Our starting design was a 78-residue minibinder, with two helices and a pair of strands, modelled against hydroxyisourate hydrolase. Every structure and outcome here was computed rather than measured, with a model's score for the interface serving as a prediction of binding.

Target sequence: MLAERRRFRLPWRHAQGRDMMAGGISIHAVDVASGRPAQGLRVEIWRIDPDSSRIADGRLGANGVLDHPIVQGAGVTAGEYEVLFHLGEFFADSDGFLTVTPFRFRIKNVDEHFHLPLKFTRWGYSLFRGA

Starting design: GMSRDEQLDELHDRVLAEVEALLRERGVRPPKGVFHAFVIFDGEIDLRVAADDPEILRAVTELRSRLIREFVRRVARQ

Structure prediction before any mutation:
Amino acid sequence: MLAERRRFRLPWRHAQGRDMMAGGISIHAVDVASGRPAQGLRVEIWRIDPDSSRIADGRLGANGVLDHPIVQGAGVTAGEYEVLFHLGEFFADSDGFLTVTPFRFRIKNVDEHFHLPLKFTRWGYSLFRGA
Amino acid sequence: GMSRDEQLDELHDRVLAEVEALLRERGVRPPKGVFHAFVIFDGEIDLRVAADDPEILRAVTELRSRLIREFVRRVARQ
């Protein structure tokens, strides 16, 4: 397997979110090939620094959204987080390339909400931090 | 006009669609030897691709780089 990685800087700063509600982490996922919400995709959310703790483990609903108290901030403190998307299980394809896809990020301000829209196919994924 | 989040969402849609179209045109079938990620976080664009075929690797790398350069030019004119 050969690999390439490229990085670019955008010419603007990330805009601050408009929602001043208490923090939390929300997940919305779409299987781009089918165009359907990723109903049943297993998602785990771990705080991995300062210590390792699984804060959420759930399956996305019919709308592709995680329904868990973490969305309203339950269990969220400052630290480093890792979200695990169980894409291999979702495709139910033992020959598939994707298995468990991690995404890591840091939370410094627990009052800030982190919306994570995931789009994926069998070949890969796309993610950005939503406002 | 479009917000920054809307522009980013549109870019992500376009990149995923264009890469999928390229892979289909080249006869690459899931789960065959290609992985790509397209992440934008805190103003940084991070593009990763891995492939068994060096020609596929080059083609996907070139396509995504072109789309990103076009996007950056458009944003810079605003």

The binder sat between the two ends of the target chain. Its first strand made backbone hydrogen bonds along target residues Trp123 to Arg129, while its second strand and the preceding turn paired with target Leu2 to Leu10. The first helix lay across target Trp12, Lys119, Trp123 and Phe128, and the second covered the target's N-terminal segment.

Each candidate carried edits to the best binder so far, which we will call the parent sequence.

## Candidate 1

Phe35→Leu + Val49→Asp + Pro54→Tyr was far inferior by the score, and no reliable pose emerged. In the first strand, Phe35 had rested against target Phe97, Leu98 and Tyr125. In the second, Val49 had paired with target Glu4, and helical Pro54 had touched target Leu2. Aspartate favors strands poorly and might repel that glutamate, though any of the edits could have been responsible.

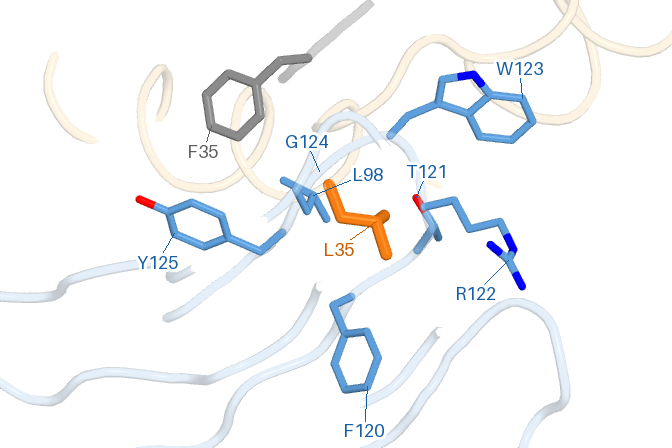
Phe35→Leu near target Leu98, Trp123 and Tyr125, with the old side chain in gray, the new one in orange and target residues in blue. Each close-up shows one of several predicted models, with close polar atoms joined by dashes; some don't hold up in repeat predictions, and the text doesn't count them.

## Candidate 2

His12→Ser + Ile40→Val + Ser65→Glu proved far superior by the score. In the first helix, Ser12 kept the hydrogen bond to target Ser126 while giving up histidine's wider packing. Val40, in the first strand, preserved the backbone bonds to target Leu127 and Arg129 and the contact with target Phe128.

In the second helix, Ser65 had hardly reached target Arg6 and Phe8. The longer, acidic Glu65 lay against both and formed a salt bridge with the arginine. That is an appealing explanation, but the edits were never separated. All three entered the parent sequence.

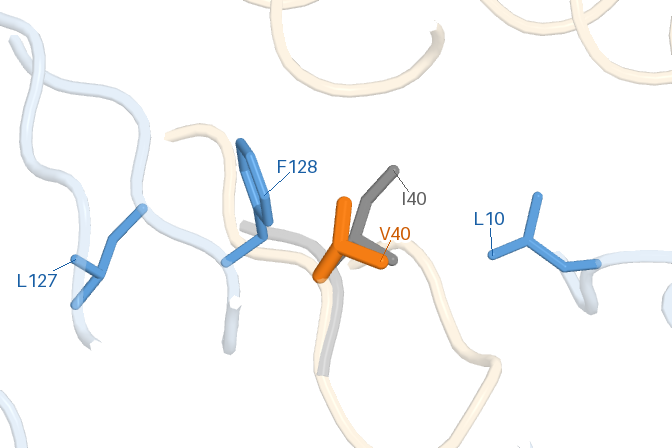
Ile40→Val beside target Leu10, Leu127 and Phe128.

## Candidate 3

With Gln7→Asn + Phe38→Tyr + Ala51→Val, the design was far inferior by the score and had no dependable placement. Gln7, in the first helix, had only grazed target Trp12. Both other positions belonged to the strand pairing: Phe38 with target Tyr125 and Leu127, and Ala51 with target Leu2. An added hydroxyl or branch may have crowded either site.

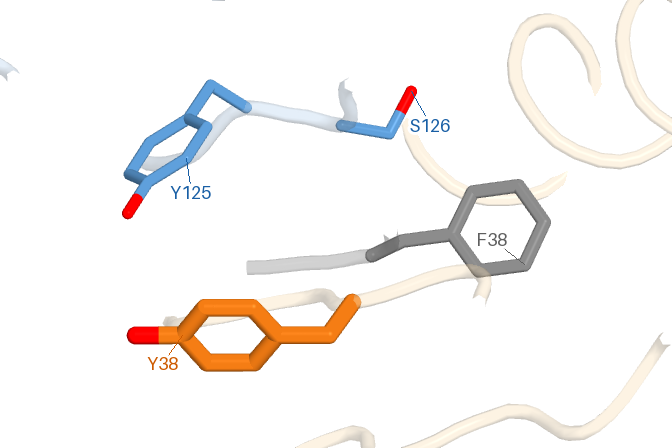
Phe38→Tyr beside target Tyr125 and Ser126.

## Candidate 4

Arg4→Trp + Arg29→Glu + Val75→Arg came out inferior by the score. At the start of the first helix, Trp4 kept contact with target Trp12 and reached target Leu10, but lost arginine's contact with target Gln16 and its hydrogen bond to the backbone of target His14. In the second helix, Arg75 lay on target Trp12, whereas valine had met target Pro11. Loop position 29 stayed peripheral.

Binder Leu8 and Phe71 also lost contacts in this patch, so two bulky newcomers may have disturbed the existing fit.

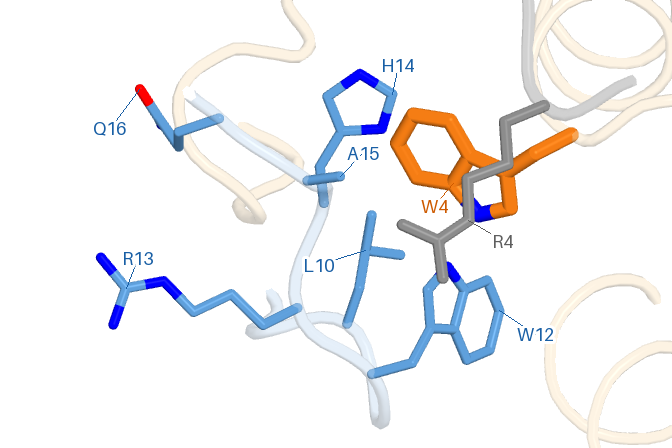
Arg4→Trp among target Leu10, Trp12, His14 and Gln16.

## Candidate 5

Val72→Thr alone was far inferior by the score, leaving the model unsure where the binder sat. Val72, in the second helix, had packed against target Pro11. Threonine has nearly the same shape but replaces a methyl with a hydroxyl, which suggests that this spot needed a nonpolar surface.

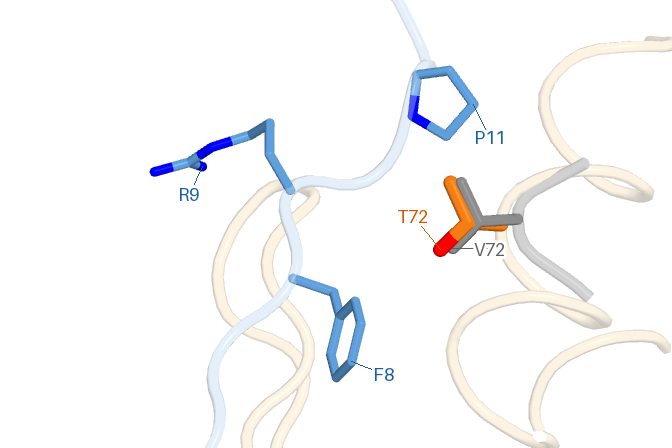
Val72→Thr near target Phe8, Arg9 and Pro11.

## Candidate 6

Val34→Phe left the design about level by the score. At the start of the first strand, either side chain lay against target Trp123, and small gains and losses appeared elsewhere. There was apparently room for a ring but no clear reward, so the parent sequence kept valine.

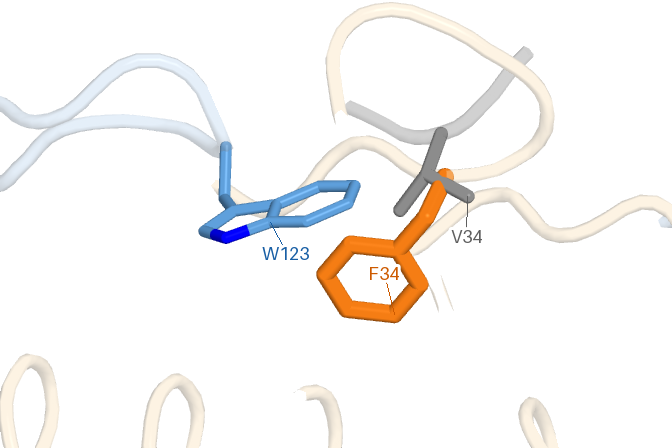
Val34→Phe beside target Trp123.

## Candidate 7

Phe35→Arg was superior by the score. This first-strand position had touched target Phe97, Leu98 and Tyr125; arginine kept Phe97, released the other two and reached target Met1. Further along, binder Phe41 gained contact with target Phe114.

Arginine can lay its long chain against nonpolar groups while keeping its charge in water, which may have suited this site. No new salt bridge appeared, however, and the contacts explain the gain only partly. Arg35 joined the parent sequence.

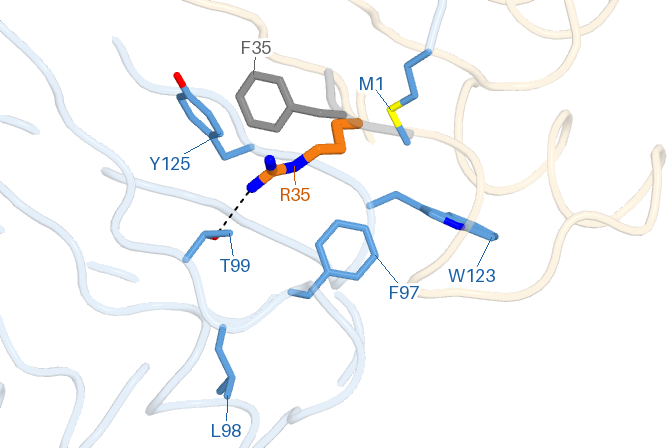
Phe35→Arg near target Met1, Phe97, Leu98 and Tyr125.

## Candidate 8

Val40→Ser made the design far inferior by the score, with no trustworthy pose. Val40 had packed on target Phe128 while its backbone paired with target Leu127 and Arg129. Isoleucine had done the same. Both are branched, nonpolar residues that favor strands, so small, polar serine probably gave up both packing and strand stability.

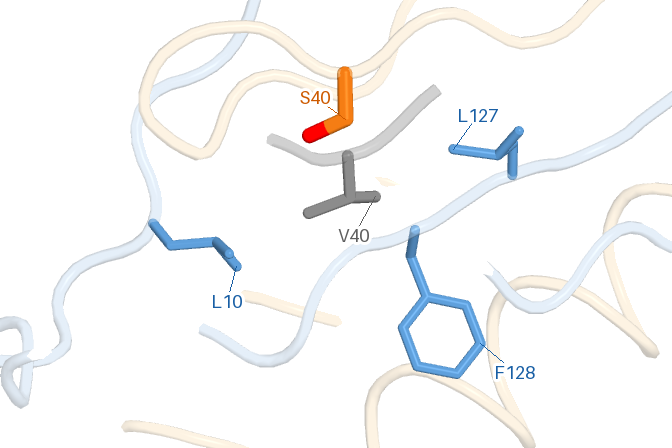
Val40→Ser beside target Leu10, Leu127 and Phe128.

## Candidate 9

The combination Leu23→Ser + Gly43→Val + Asp52→Gly was far inferior by the score, and its position on the target was uncertain. Leu23, in the first helix, had covered target Trp123, while loop residue Asp52 only brushed target Met1. Gly43, in the turn between the strands, had made a backbone bond to target Leu10. Turns often need angles that glycine adopts easily and valine resists, making this one plausible cause.

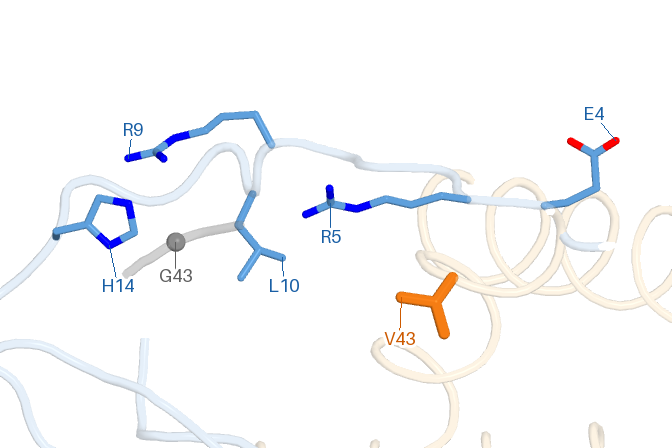
Gly43→Val near target Arg9, Leu10 and His14.

## Candidate 10

Arg29→His + Arg35→Phe + Ile68→Thr also ranked far inferior by the score, without a convincing pose. Loop residue Arg29 had scarcely met target Trp123. Restoring Phe35 undid an earlier gain, although phenylalanine had been compatible with docking. Threonine put a smaller, polar group in the second helix where Ile68 had met target Phe8, perhaps weakening that patch.

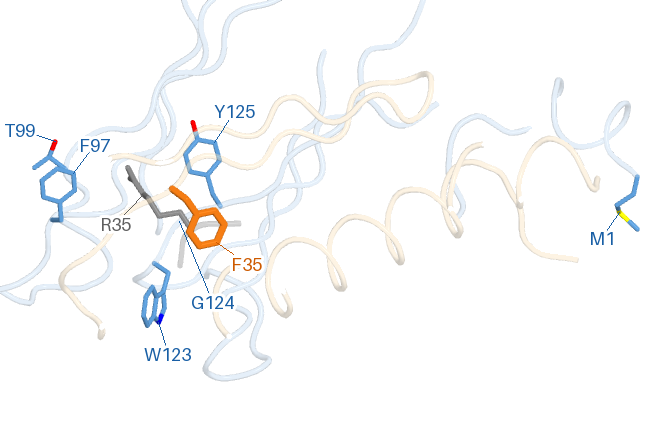
Arg35→Phe near target Met1, Phe97 and Tyr125.

## Candidate 11

The single edit Phe38→Asn was far inferior by the score, and the model could not settle on a pose. In the middle of the first strand, Phe38 had rested on target Ser126, between backbone bonds to target Tyr125 and Leu127. Asparagine offers less surface and favors strands less. The tyrosine candidate had also fared badly, which fits a preference for a wholly nonpolar ring, though it carried other edits.

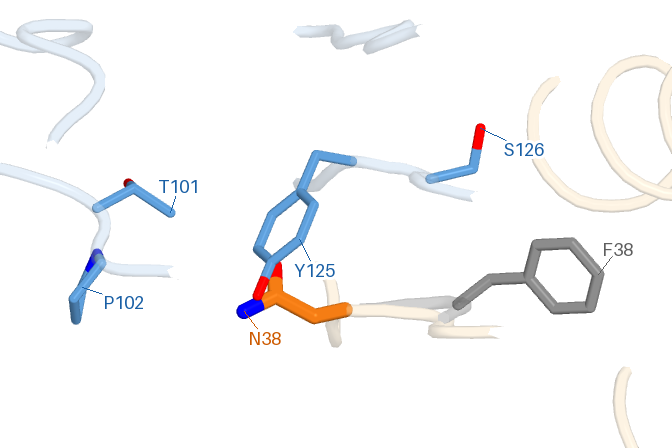
Phe38→Asn near target Pro102, Tyr125 and Ser126.

## Candidate 12

Arg4→Lys turned out far inferior by the score, with no credible placement. In the first helix, Arg4 had lain against target Trp12. Lysine keeps the charge but lacks the flat guanidinium group, which stacks well on aromatic rings. Since tryptophan had not rescued its candidate either, this site may have favored flatness and charge together. One contact hardly explains so large a drop, though.

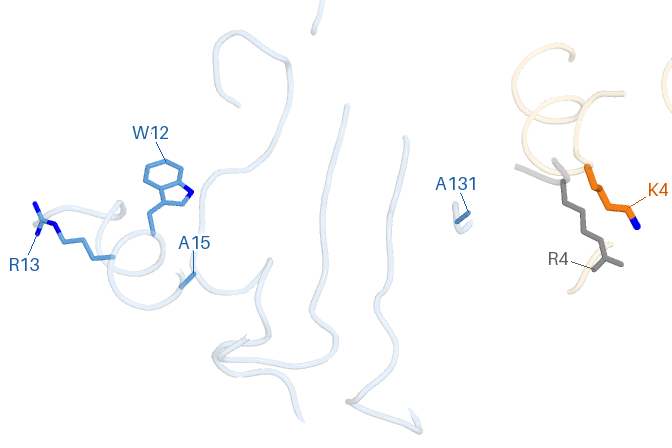
Arg4→Lys near target Trp12, Arg13 and Ala131.

## Candidate 13

For Ser12→Leu + Ala50→Ile + Thr61→Tyr, the result was far inferior by the score, and the pose was unresolved. Leucine removed the first-helix hydroxyl that could bond to target Ser126, a partner histidine had also satisfied. Ala50, in the second strand, had fitted against target Met1 and Ala3, and Thr61, in the second helix, against target Arg6. All three edits added bulk, so crowding was possible.

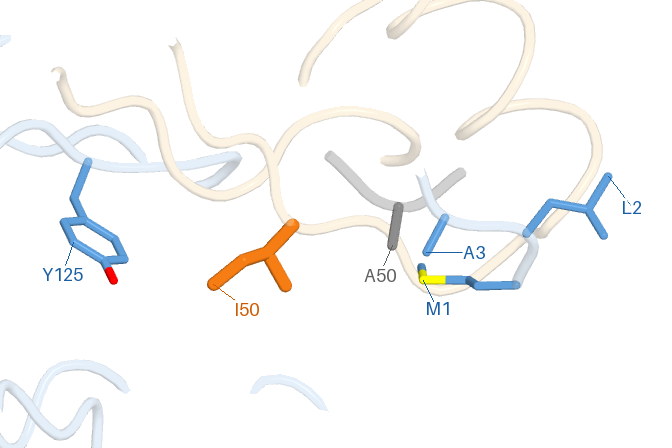
Ala50→Ile near target Met1, Leu2 and Ala3.

## Candidate 14

His36→Phe was far inferior by the score. Yet this first-strand residue kept its backbone bonds to target Trp123 and Tyr125 and its packing on target Trp123 and Gly124. The losses were remote: binder Asp9 left target Phe128, and binder Phe41 left target Phe105 and Phe114. Histidine's smaller, polar ring may have seated the strand better, but the local contacts did not show why.

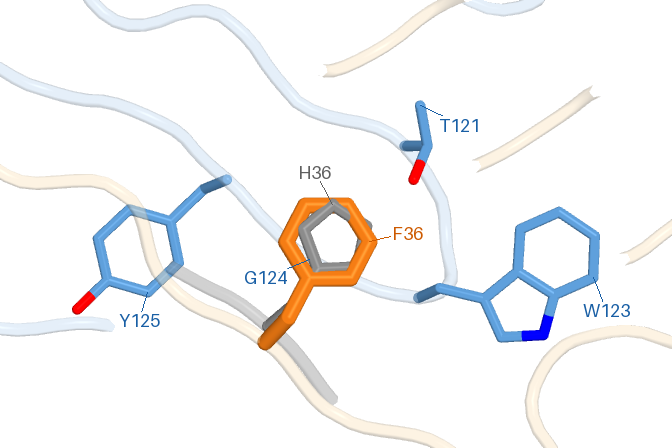
His36→Phe beside target Trp123, Gly124 and Tyr125.

## Candidate 15

Leu16→Tyr + Gly33→Arg + Val34→Ala gave a design far inferior by the score, with no reliable docking. Loop residue Gly33 and neighboring Val34 had touched the target only lightly. Leu16, in the first helix, had nestled among target Val32, Lys119 and Tyr125. Tyrosine may have been too large there, or losing glycine may have strained the loop.

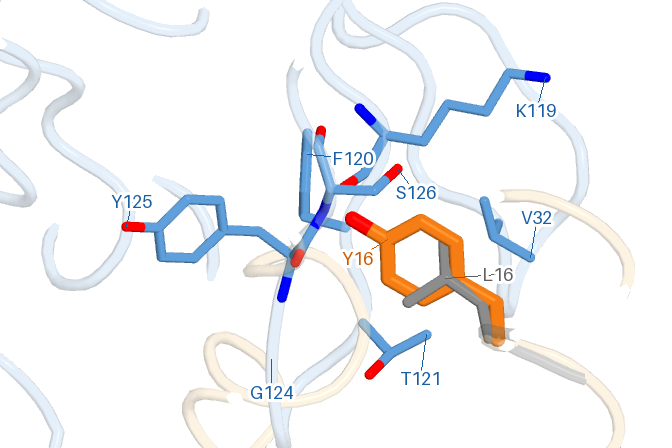
Leu16→Tyr among target Val32, Lys119 and Tyr125.

## Candidate 16

Asp9→Glu + Pro30→Asp + Arg35→Phe was likewise far inferior by the score and could not be placed with confidence. Asp9, in the first helix, had formed a salt bridge with target Lys119, and glutamate would hold that charge further out. Aspartate at 30 removed a rigid loop residue lying on target Arg122 and Trp123. With the favorable Arg35 gone too, the causes could not be separated.

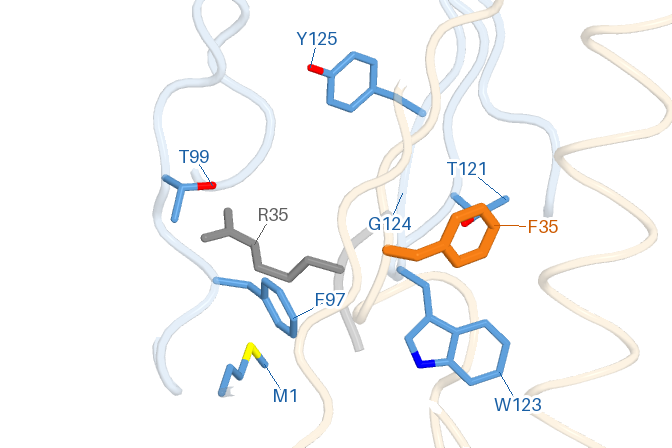
Arg35→Phe near target Met1, Phe97 and Trp123.

## Candidate 17

Together, Ala37→Trp + Leu57→Tyr + Arg69→Val were far inferior by the score, yielding no firm pose. Ala37, in the first strand, had sat against target Tyr125. In the second helix, Leu57 had covered target Leu2, Ala3 and Glu4, and Arg69 had reached target Phe8. The two large rings may have crowded the strand pairing, while valine probably lacked arginine's reach.

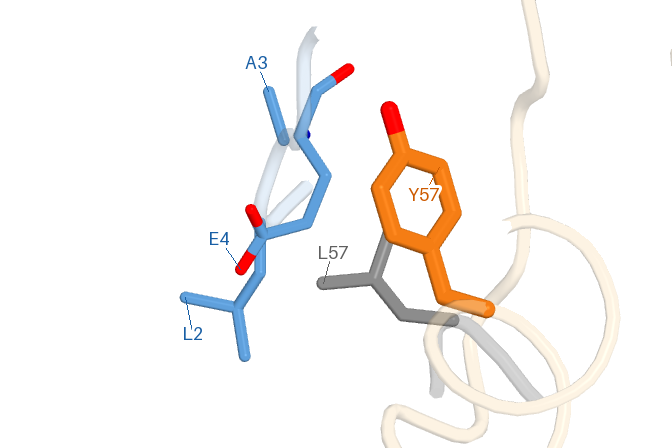
Leu57→Tyr beside target Leu2, Ala3 and Glu4.

## Candidate 18

Leu23→Met + Ala51→Tyr + Phe71→Met ended far inferior by the score, again with an uncertain pose. Flexible methionines replaced helical residues that had packed on target Trp123 and on target Leu10 and Trp12, respectively. Tyrosine enlarged the end of the second strand, where Ala51 had paired with target Leu2. Both candidates with a larger residue at 51 fared poorly, but neither isolated it.

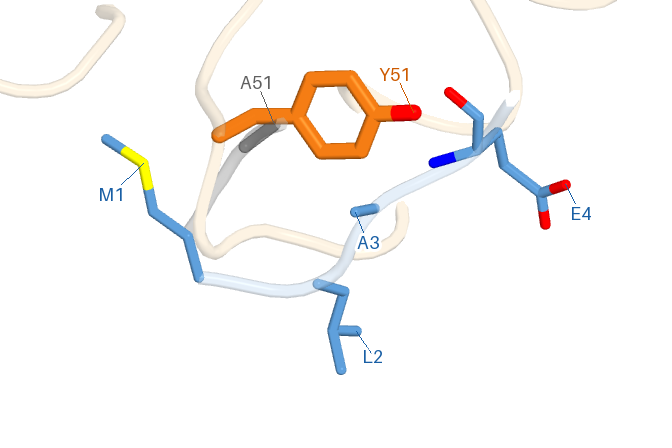
Ala51→Tyr near target Met1, Leu2 and Ala3.

## Candidate 19

Ile68→Val was far inferior by the score. Valine still touched target Phe8 from the second helix, but binder Val72 lost target Pro11, binder Asp42 lost its backbone hydrogen bond to target Arg9, and binder Asp9 lost target Phe128. Removing one carbon may have let the helix shift. The candidate carrying similarly short threonine here was consistent with that reading.

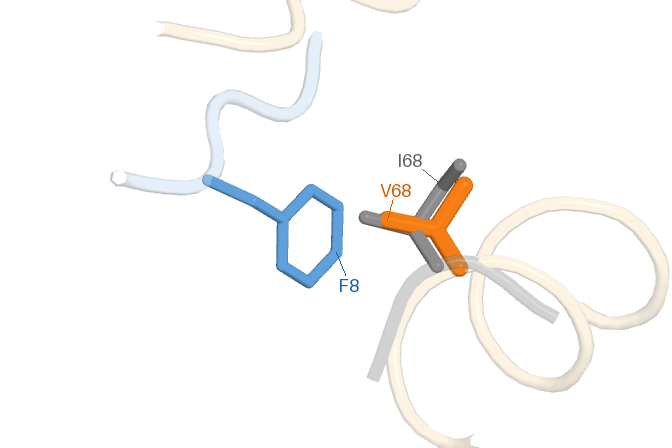
Ile68→Val beside target Phe8.

## What the predictions favored

The best design was candidate 7, carrying His12→Ser + Phe35→Arg + Ile40→Val + Ser65→Glu. It was far superior to the start by the score, with a confidently predicted interface.

Final design: GMSRDEQLDELSDRVLAEVEALLRERGVRPPKGVRHAFVVFDGEIDLRVAADDPEILRAVTELRERLIREFVRRVARQ

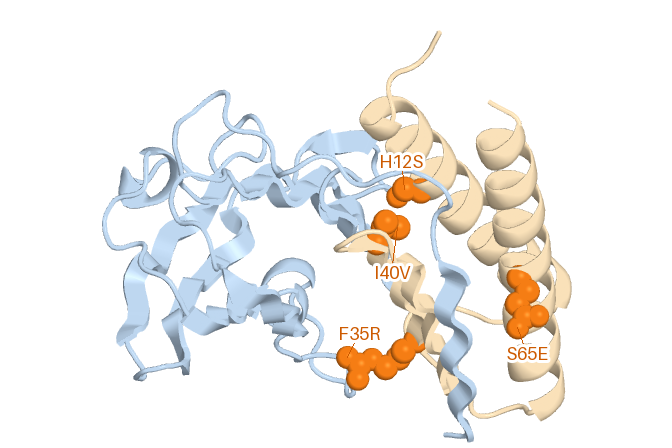
The whole final complex, with the target in pale blue, the binder in pale orange and the side chains that differ from the start as orange spheres.

The predictions favored a binder that paired its strands with both ends of the target. Along the first strand, they preferred arginine at 35, histidine at 36, phenylalanine at 38 and a branched, nonpolar residue at 40, while 34 accepted valine or phenylalanine. On the helices, they favored Arg4 against target Trp12, Ile68 against target Phe8 and Val72 against target Pro11.

Other features rested on grouped edits or contacts alone. On the binder, these were a hydrogen-bonding residue at 12 facing target Ser126, acids at 9 and 13 facing target Lys119, glutamate at 65 facing target Arg6, glycine in the turn at 43, and small residues at 37, 50 and 51.

The predictions argued against polar replacements at binder positions 38, 40 and 72 and, less certainly, against added bulk beside the paired strands. Even a conservative edit deserved caution: lysine at 4 and valine at 68 each sharply reduced predicted binding.